The starting design was a nanobody that lay against the helices of a LemA family protein from Enterobacterales, engaging them mainly through its CDR2 and CDR3 loops. All structures and binding outcomes described here were predicted by computation, and none was measured in an assay.

Target sequence: MVQERQKNNIIPNLEKVVEQYRQHEASLFEKITELRSSLKQLNTDNVDLKTLADTQAKTTMLLNGLYAVAENYPDLKASQVFNNLMAEITEQQENIGAAIRIFNQNVEAFNNGIEVFP

Starting nanobody: QVQLQESGGGLVQAGGSLRLSCAASGRTDSIRYMGWFRQAPGKEREFVATVGASFNLKVYADFVKGRFTLSRDNAKNMVYLQMNSLKPEDTAVYYCGAGRRRRISTKPSDYDYWGQGTQVTVSS

Modelled complex:
């Protein structure tokens, strides 16, 4: 079992790490809920560009919220578990971007016809 | 060192189904994404599907849309490719690949480890 590669539990693990802040950081937990909902749609095999873009936006908003919250709580900012989760979420933001670029490459290749040969 | 082993290939009639498996072993903690590629005789290795780490993001080549389903069993270090509605043009050696870079990719050159391949033959 590869521990670092096994990242299916990002959202539950994040909730555990930030649970003590729930009463004062309701906006952060709204962002977690919104990303979780968007990820349900992303887990289908028929993912479209709108779903990718929505998930990218929600991931970005969560990351920005997490950075802002961490600046207010030195213990959270110093937490290795928290920082590892931030790195994992950042990696997924990059992967969503790559998927969007792949979708856009397919559209551009179709529009240019002559640049795509079988 | 990572080792990849494909299985599940074979001969099937057009319209049929096959399920390919890829088992990863060794130093699998370095793997960031895994994917399937295929190679028909005289052709270059062609992207089929990939899955990234967290969020379980899956990307498919346009030619397999709706017919193939990629899934992952992290507990077993396994990736599967369920292939339905197979066509003679799907005939190829199917390769499992694993990459260490942080971003998923459709380029074979971005995959650091490869299996030996499993033959899929679809008769008309």
């Amino acid at each position: 079992m590869v521990q670092e590669r096994q990242k299916n539990n990002i959202i539950p693990n994040l909730e555990k790490v930030v649970e003590q802040y729930r009463q004062h950081e309701a906006s952060l937990f709204e962002k977690i809920t919104e990303l979780r909902s968007s990820l349900k749609q992303l887990n289908t095999d028929n993912v479209d560009l709108k779903t990718l873009a929505d998930t990218q936006a929600k991931t970005t908003m969560l990351l920005n919220g997490l950075y802002a919250v961490a600046e207010n709580y030195p213990d959270l900012k110093a937490s290795q578990v928290f920082n590892n989760l931030m790195a994992e979420i950042t990696e997924q933001q990059e992967n969503i971007g790559a998927a969007i670029r792949i979708f856009n490459q397919n559209v551009e290749a179709f529009n240019n016809g002559i640049e795509v040969f079988p | 060192q990572v080792q990849l082993q494909e299985s599940g290939g074979g001969l099937v009639q057009a319209g049929g189904s096959l399920r390919l498996s890829c088992a990863a072993s060794g130093r699998t903690d370095s793997i960031r994404y895994m994917g399937w590629f295929r190679q028909a005789p005289g052709k270059e290795r062609e992207f089929v599907a990939t899955v990234g780490a967290s969020f379980n993001l899956k990307v498919y080549a346009d030619f397999v849309k709706g017919r193939f389903t990629l899934s992952r069993d992290n507990a077993k270090n396994m990736v599967y490719l369920q292939m339905n509605s197979l066509k003679p043009e799907d005939t190829a050696v199917y390769y499992c690949g694993a990459g260490r870079r942080r971003r998923i990719s459709t380029k074979p050159s971005d995959y650091d480890y490869w299996g030996q391949g499993t033959q899929v033959t679809v008769s008309s």

Residues are numbered sequentially along each chain, not by an antibody scheme. In CDR2, F55 and L57 covered a hydrophobic patch that included target I10, L39, L42, I96 and A99, while K58 formed a salt bridge with target D45. In CDR3, R102 paired with target E94, and I104 rested on target N95 and A99. This design was the first to serve as the current lead.

## Mutant 1: D29→T

With D29→T in CDR1, the binder was predicted to hold the target about as firmly as the current lead. The aspartate had only grazed target V2, whereas threonine lay against target Q3. Neither this contact nor the loss of charge brought an evident gain, and the edit was dropped.

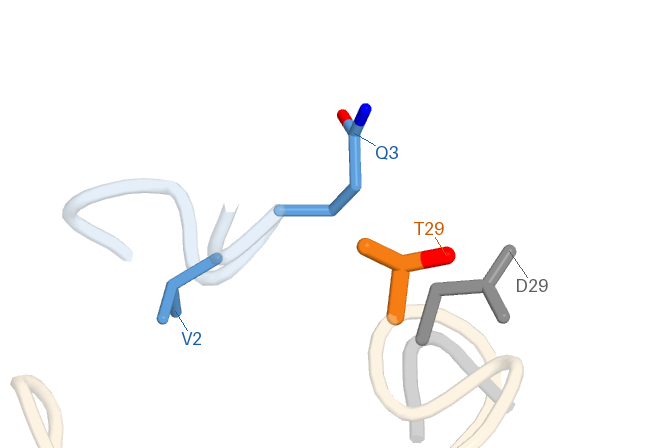
D29→T beside target V2 and Q3, with the old side chain in gray, the new one in orange and target residues in blue. Dashes in these pictures mark polar contacts in a single prediction; the text counts only contacts that most of the models share.

## Mutant 2: S54→H/F55→Y/I104→T

As a variant of the current lead, S54→H/F55→Y/I104→T was a far weaker predicted binder. In CDR2, S54 had hydrogen-bonded to the backbone of target K7, next to the hydrophobic contacts of F55. The mutant could not be placed reliably. Crowding at position 54 or added polarity at 55 and 104 may have been responsible.

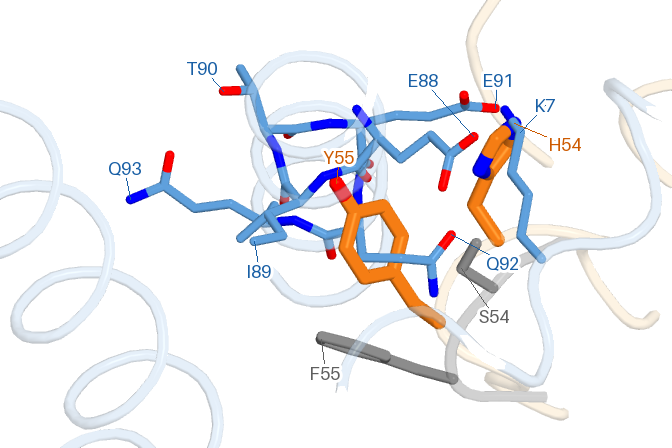
F55→Y and S54→H laid onto the earlier design's pose, near target K7, E88 and Q92.

## Mutant 3: F55→S/L57→Y/R102→K

Computed binding deteriorated sharply with F55→S/L57→Y/R102→K, and no dependable pose emerged. Serine removed the ring that had covered target I10, L39 and I96, and tyrosine added bulk where leucine had met target L42 and A99. These seemed likelier causes than the charge-preserving lysine, although no edit was isolated.

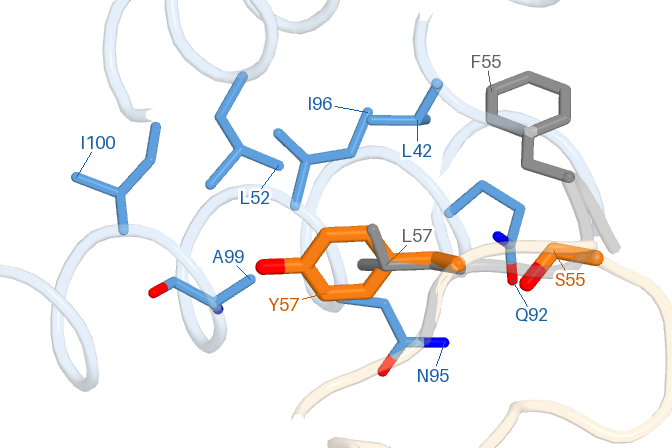
F55→S and L57→Y laid onto the earlier design's pose, near target L42, I96 and A99.

## Mutant 4: K58→Y

K58→Y in CDR2 was predicted to make the nanobody a far looser binder than the current lead. Neutral tyrosine could not reproduce the lysine's salt bridge with target D45. The mutant's placement was uncertain, so the cost may have come from the lost charge, the bulky ring or both.

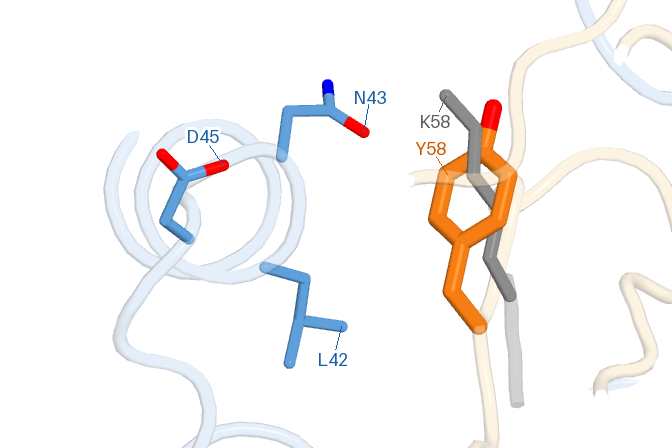
K58→Y with target L42, N43 and D45.

## Mutant 5: T28→N/D29→S/R102→N

The binder with T28→N/D29→S/R102→N was modelled as comparable to the current lead and was not adopted. In CDR1, position 28 lost a faint contact with target R5, and S29 settled against target Q3. In CDR3, N102 replaced the salt bridge to target E94 with a hydrogen bond and leaned on target E91, while the R103 backbone gained a hydrogen bond to target N95. These contacts may have offset the lost charge pair.

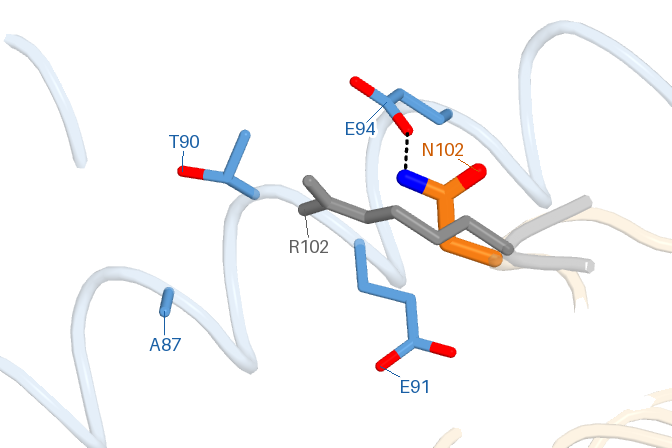
R102→N with target A87, T90, E91 and E94.

## Mutant 6: S54→P

With S54→P, the binder was expected to hold the target less firmly. Serine had touched target I10 and Q92 as well as bonding to the K7 backbone, but the proline's contacts could not be established. Proline lacks both a hydroxyl and a backbone NH, and its rigidity may also have distorted CDR2.

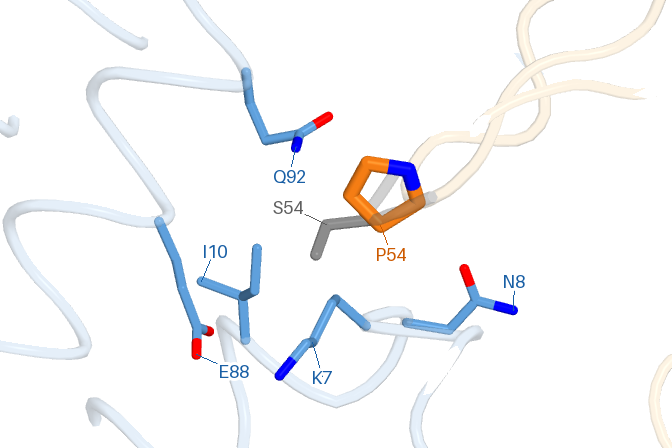
S54→P among target K7, N8, I10 and Q92.

## Mutant 7: R32→M/S54→Y/I104→A

R32→M/S54→Y/I104→A gave a far weaker predicted binder than the current lead, with no trustworthy pose. R32 in CDR1 had only brushed target R5 and E91. A large ring at position 54 and the loss of most of the side chain that covered target N95 and A99 were both plausible causes.

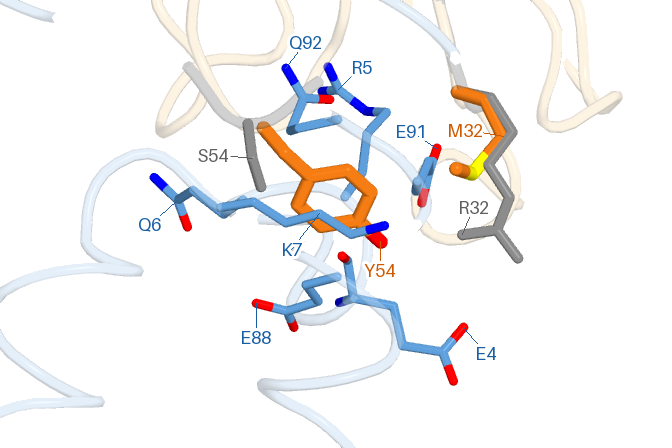
S54→Y and R32→M laid onto the earlier design's pose, near target R5, K7, E91 and Q92.

## Mutant 8: D29→Y

Predicted binding held roughly steady with D29→Y, leaving the current lead in place. Like threonine and serine, tyrosine exchanged a glancing contact with target V2 for packing against Q3. Tolerance of such different sizes suggested that this position was peripheral.

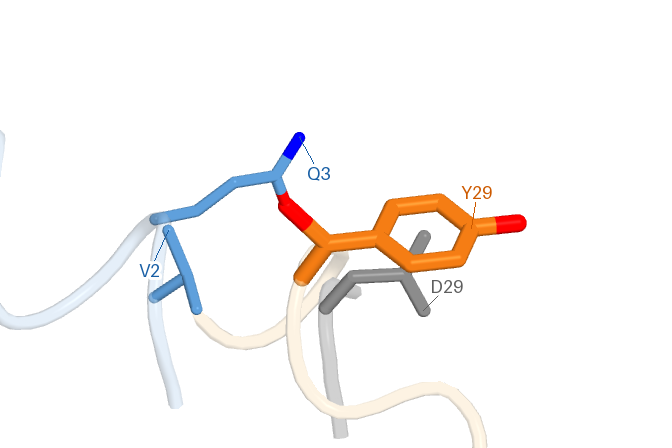
D29→Y beside target V2 and Q3.

## Mutant 9: S54→Y/F55→N/N56→Q

The CDR2 edits S54→Y/F55→N/N56→Q were computed to loosen binding. In a shifted pose, Y54 lay against target N8 and I10, while N55 gave up the phenylalanine's contacts and merely skimmed target L42 and N43. Unlike the loosely engaged N56, Q56 hydrogen-bonded to target N43, Q92 and the L39 backbone. The backbones of binder L57 and R102 also gained hydrogen bonds, but L57 and V59 left target A99, and D62 lost its bond to target N106. The new polar contacts apparently did not repay the lost packing.

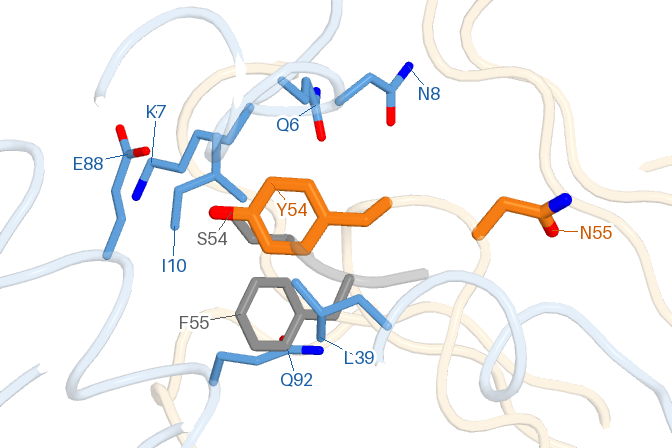
S54→Y and F55→N with target N8, I10, L39 and Q92.

## Mutant 10: N56→L/L57→S/R103→N

The binder with N56→L/L57→S/R103→N was a weaker predicted hit, and its position on the target was unresolved. The CDR3 edit removed a positive charge near target R101, which in principle should have eased repulsion. N56 had scarcely met the target, so the likeliest cost was replacing L57, which had packed against target L42, N95, I96 and A99.

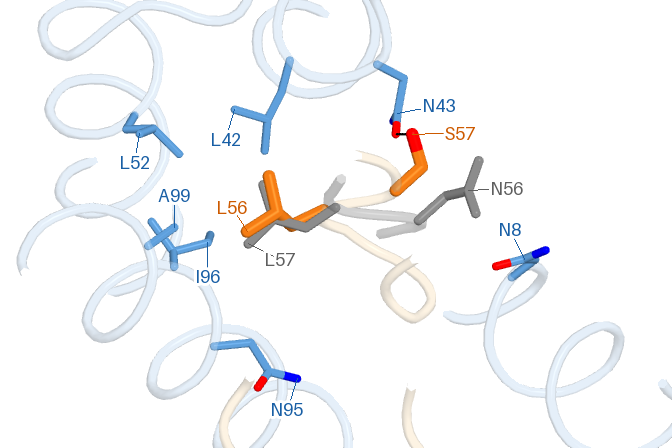
N56→L and L57→S with target L42, N43, I96 and A99.

## Mutant 11: A53→S/S54→G/I104→F

With A53→S/S54→G/I104→F, the binder was predicted to hold the target more firmly, and it became the current lead. The pose shifted. In CDR2, A53 had hardly reached target R5 and N8, whereas S53 hydrogen-bonded through its backbone to target Q92. G54 traded the serine's contacts for a backbone bond to target N8. In CDR3, F104 kept the isoleucine's packing and backbone bond to target N95 while also reaching target I102, although framework D62 lost its bond to target N106. A more flexible CDR2 and a broader hydrophobic side chain may both have helped, but their effects could not be separated.

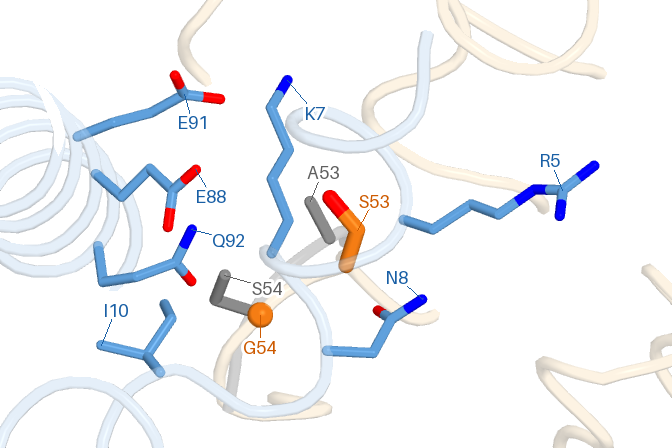
S54→G and A53→S with target K7, N8, I10 and Q92.

## Mutant 12: D29→R/F55→T/F104→Y

As a variant of the new lead, D29→R/F55→T/F104→Y was modelled as a far weaker binder and lacked a reliable pose. D29 had only grazed target K7, but F55 had contacted target I10, L35, L39, Q92 and I96, a site that threonine was probably too small to fill. The added hydroxyl at position 104 may also have suited target A99 and I102 poorly.

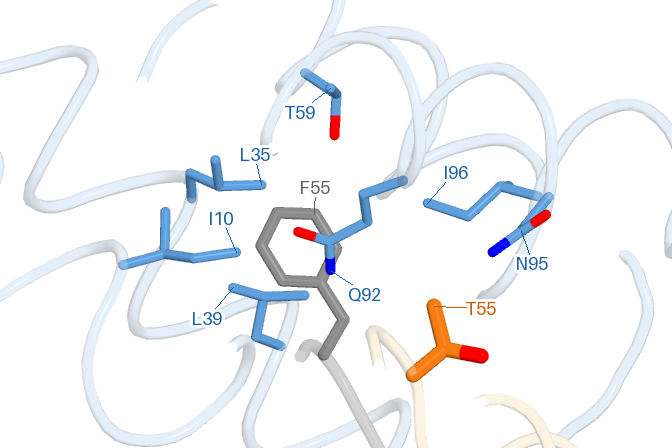
F55→T among target I10, L35, L39 and I96.

## Mutant 13: S53→M/F55→H/F104→N

Computed binding fell steeply with S53→M/F55→H/F104→N. No new contacts could be assigned, but both phenylalanines had given way to smaller, polar residues, presumably a poor match for the hydrocarbon surfaces they had covered. Methionine may also have disturbed the backbone bond from position 53 to target Q92.

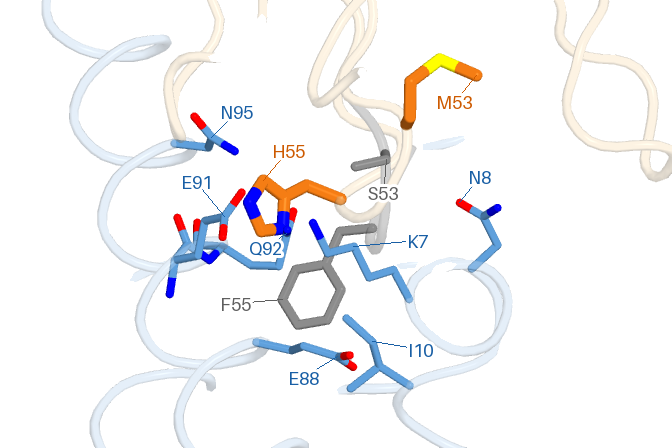
F55→H and S53→M laid onto the earlier design's pose, near target I10, E91 and Q92.

## Mutant 14: D29→S

D29→S left predicted binding neither appreciably tighter nor looser and was not retained. One marginal contact, with target K7, gave way to another, with target E4. Binder G54 also lost its backbone bond to target N8, which suggested that this bond was dispensable.

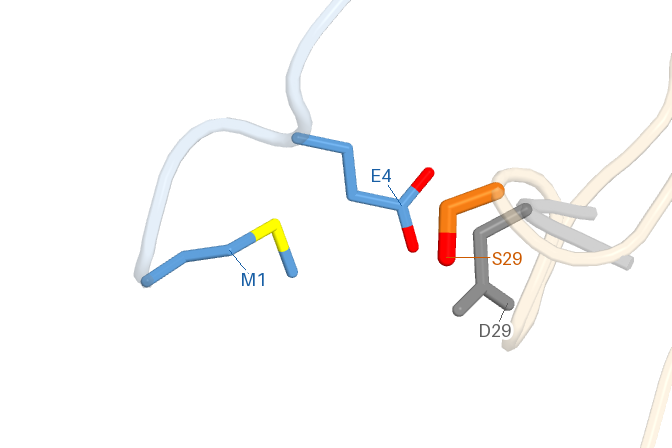
D29→S beside target M1 and E4.

## Mutant 15: G52→V

The binder with G52→V in CDR2 was a stronger predicted hit than the current lead and replaced it. Glycine had made no lasting contact, whereas valine rested against target N95. The gain came despite lost packing of binder L57, V59 and T106 against target I96, A99 and I102, respectively. Valine probably filled unused space and may have steadied the loop.

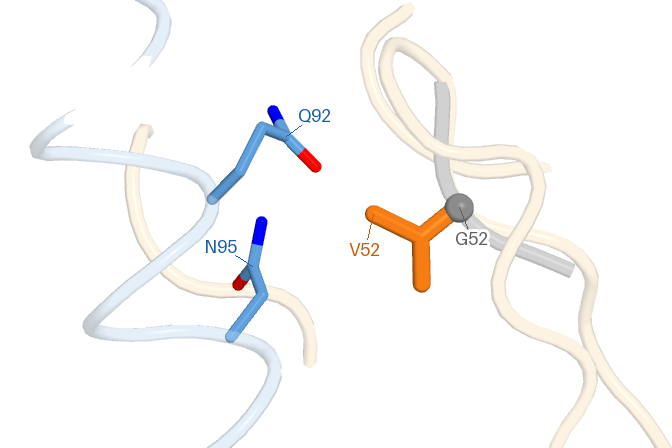
G52→V beside target Q92 and N95.

## Mutant 16: F55→I/N56→E/R102→K

With F55→I/N56→E/R102→K, the binder was predicted to hold the target far less firmly. I55 still met target L39, Q92 and I96 but lost I10, L35 and its backbone bond to Q92, while E56 remained marginal. K102 gained a backbone bond to target N95 but, despite its charge, did not keep the salt bridge to target E94. As the pose shifted, binder R32 stopped packing against target E91, and L57 exchanged target N95 for L52. Preserving hydrophobicity and charge was apparently insufficient without the original shapes.

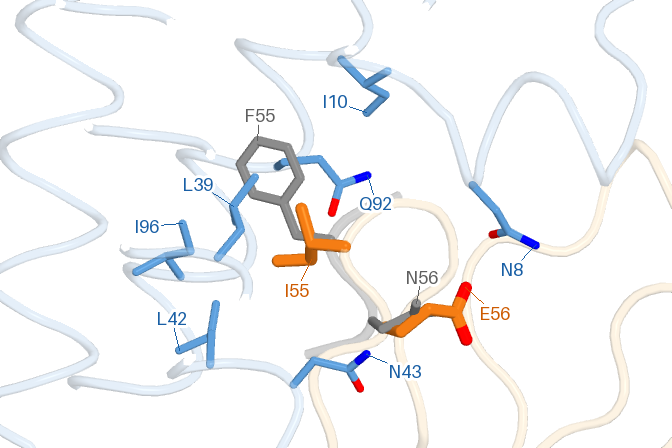
F55→I and N56→E with target I10, L39, N43 and Q92.

## The final design

The best design was mutant 15, which carried G52→V/A53→S/S54→G/I104→F. It was predicted to bind far better than the start, with moderate confidence in its modelled interface.

Final sequence: QVQLQESGGGLVQAGGSLRLSCAASGRTDSIRYMGWFRQAPGKEREFVATVVSGFNLKVYADFVKGRFTLSRDNAKNMVYLQMNSLKPEDTAVYYCGAGRRRRFSTKPSDYDYWGQGTQVTVSS

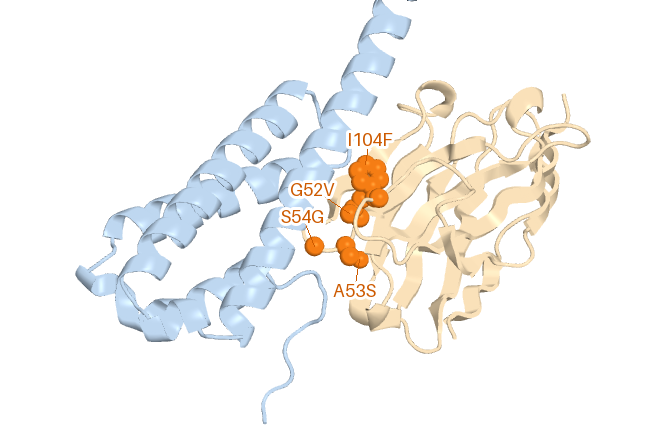
The final complex, with the target in pale blue, the binder in pale orange and side chains that differ from the start as orange spheres.

The predictions favored hydrophobic coverage of the target's helices: phenylalanine at binder position 55 against target I10, L35, L39 and I96, leucine at 57 against target L42 and A99, and phenylalanine at 104 across target N95, A98, A99 and I102. Valine at 52, against target N95, was the only gain traced to a single edit. Small residues at 53 and 54 accompanied backbone hydrogen bonding to target Q92. Binder R32 and R102 paired with target E91 and E94, although asparagine at 102 was tolerated in one combination, and position 29 mattered little.

The predictions disfavored proline at 54 and tyrosine in place of K58, even though that lysine's salt bridge was not among the final contacts. Every mutant that replaced F55 or L57, put a bulky ring at 54, or made 104 smaller or more polar also fared worse. Those edits always came with others, but together they argued for keeping the hydrophobic anchors and adding packing beside them.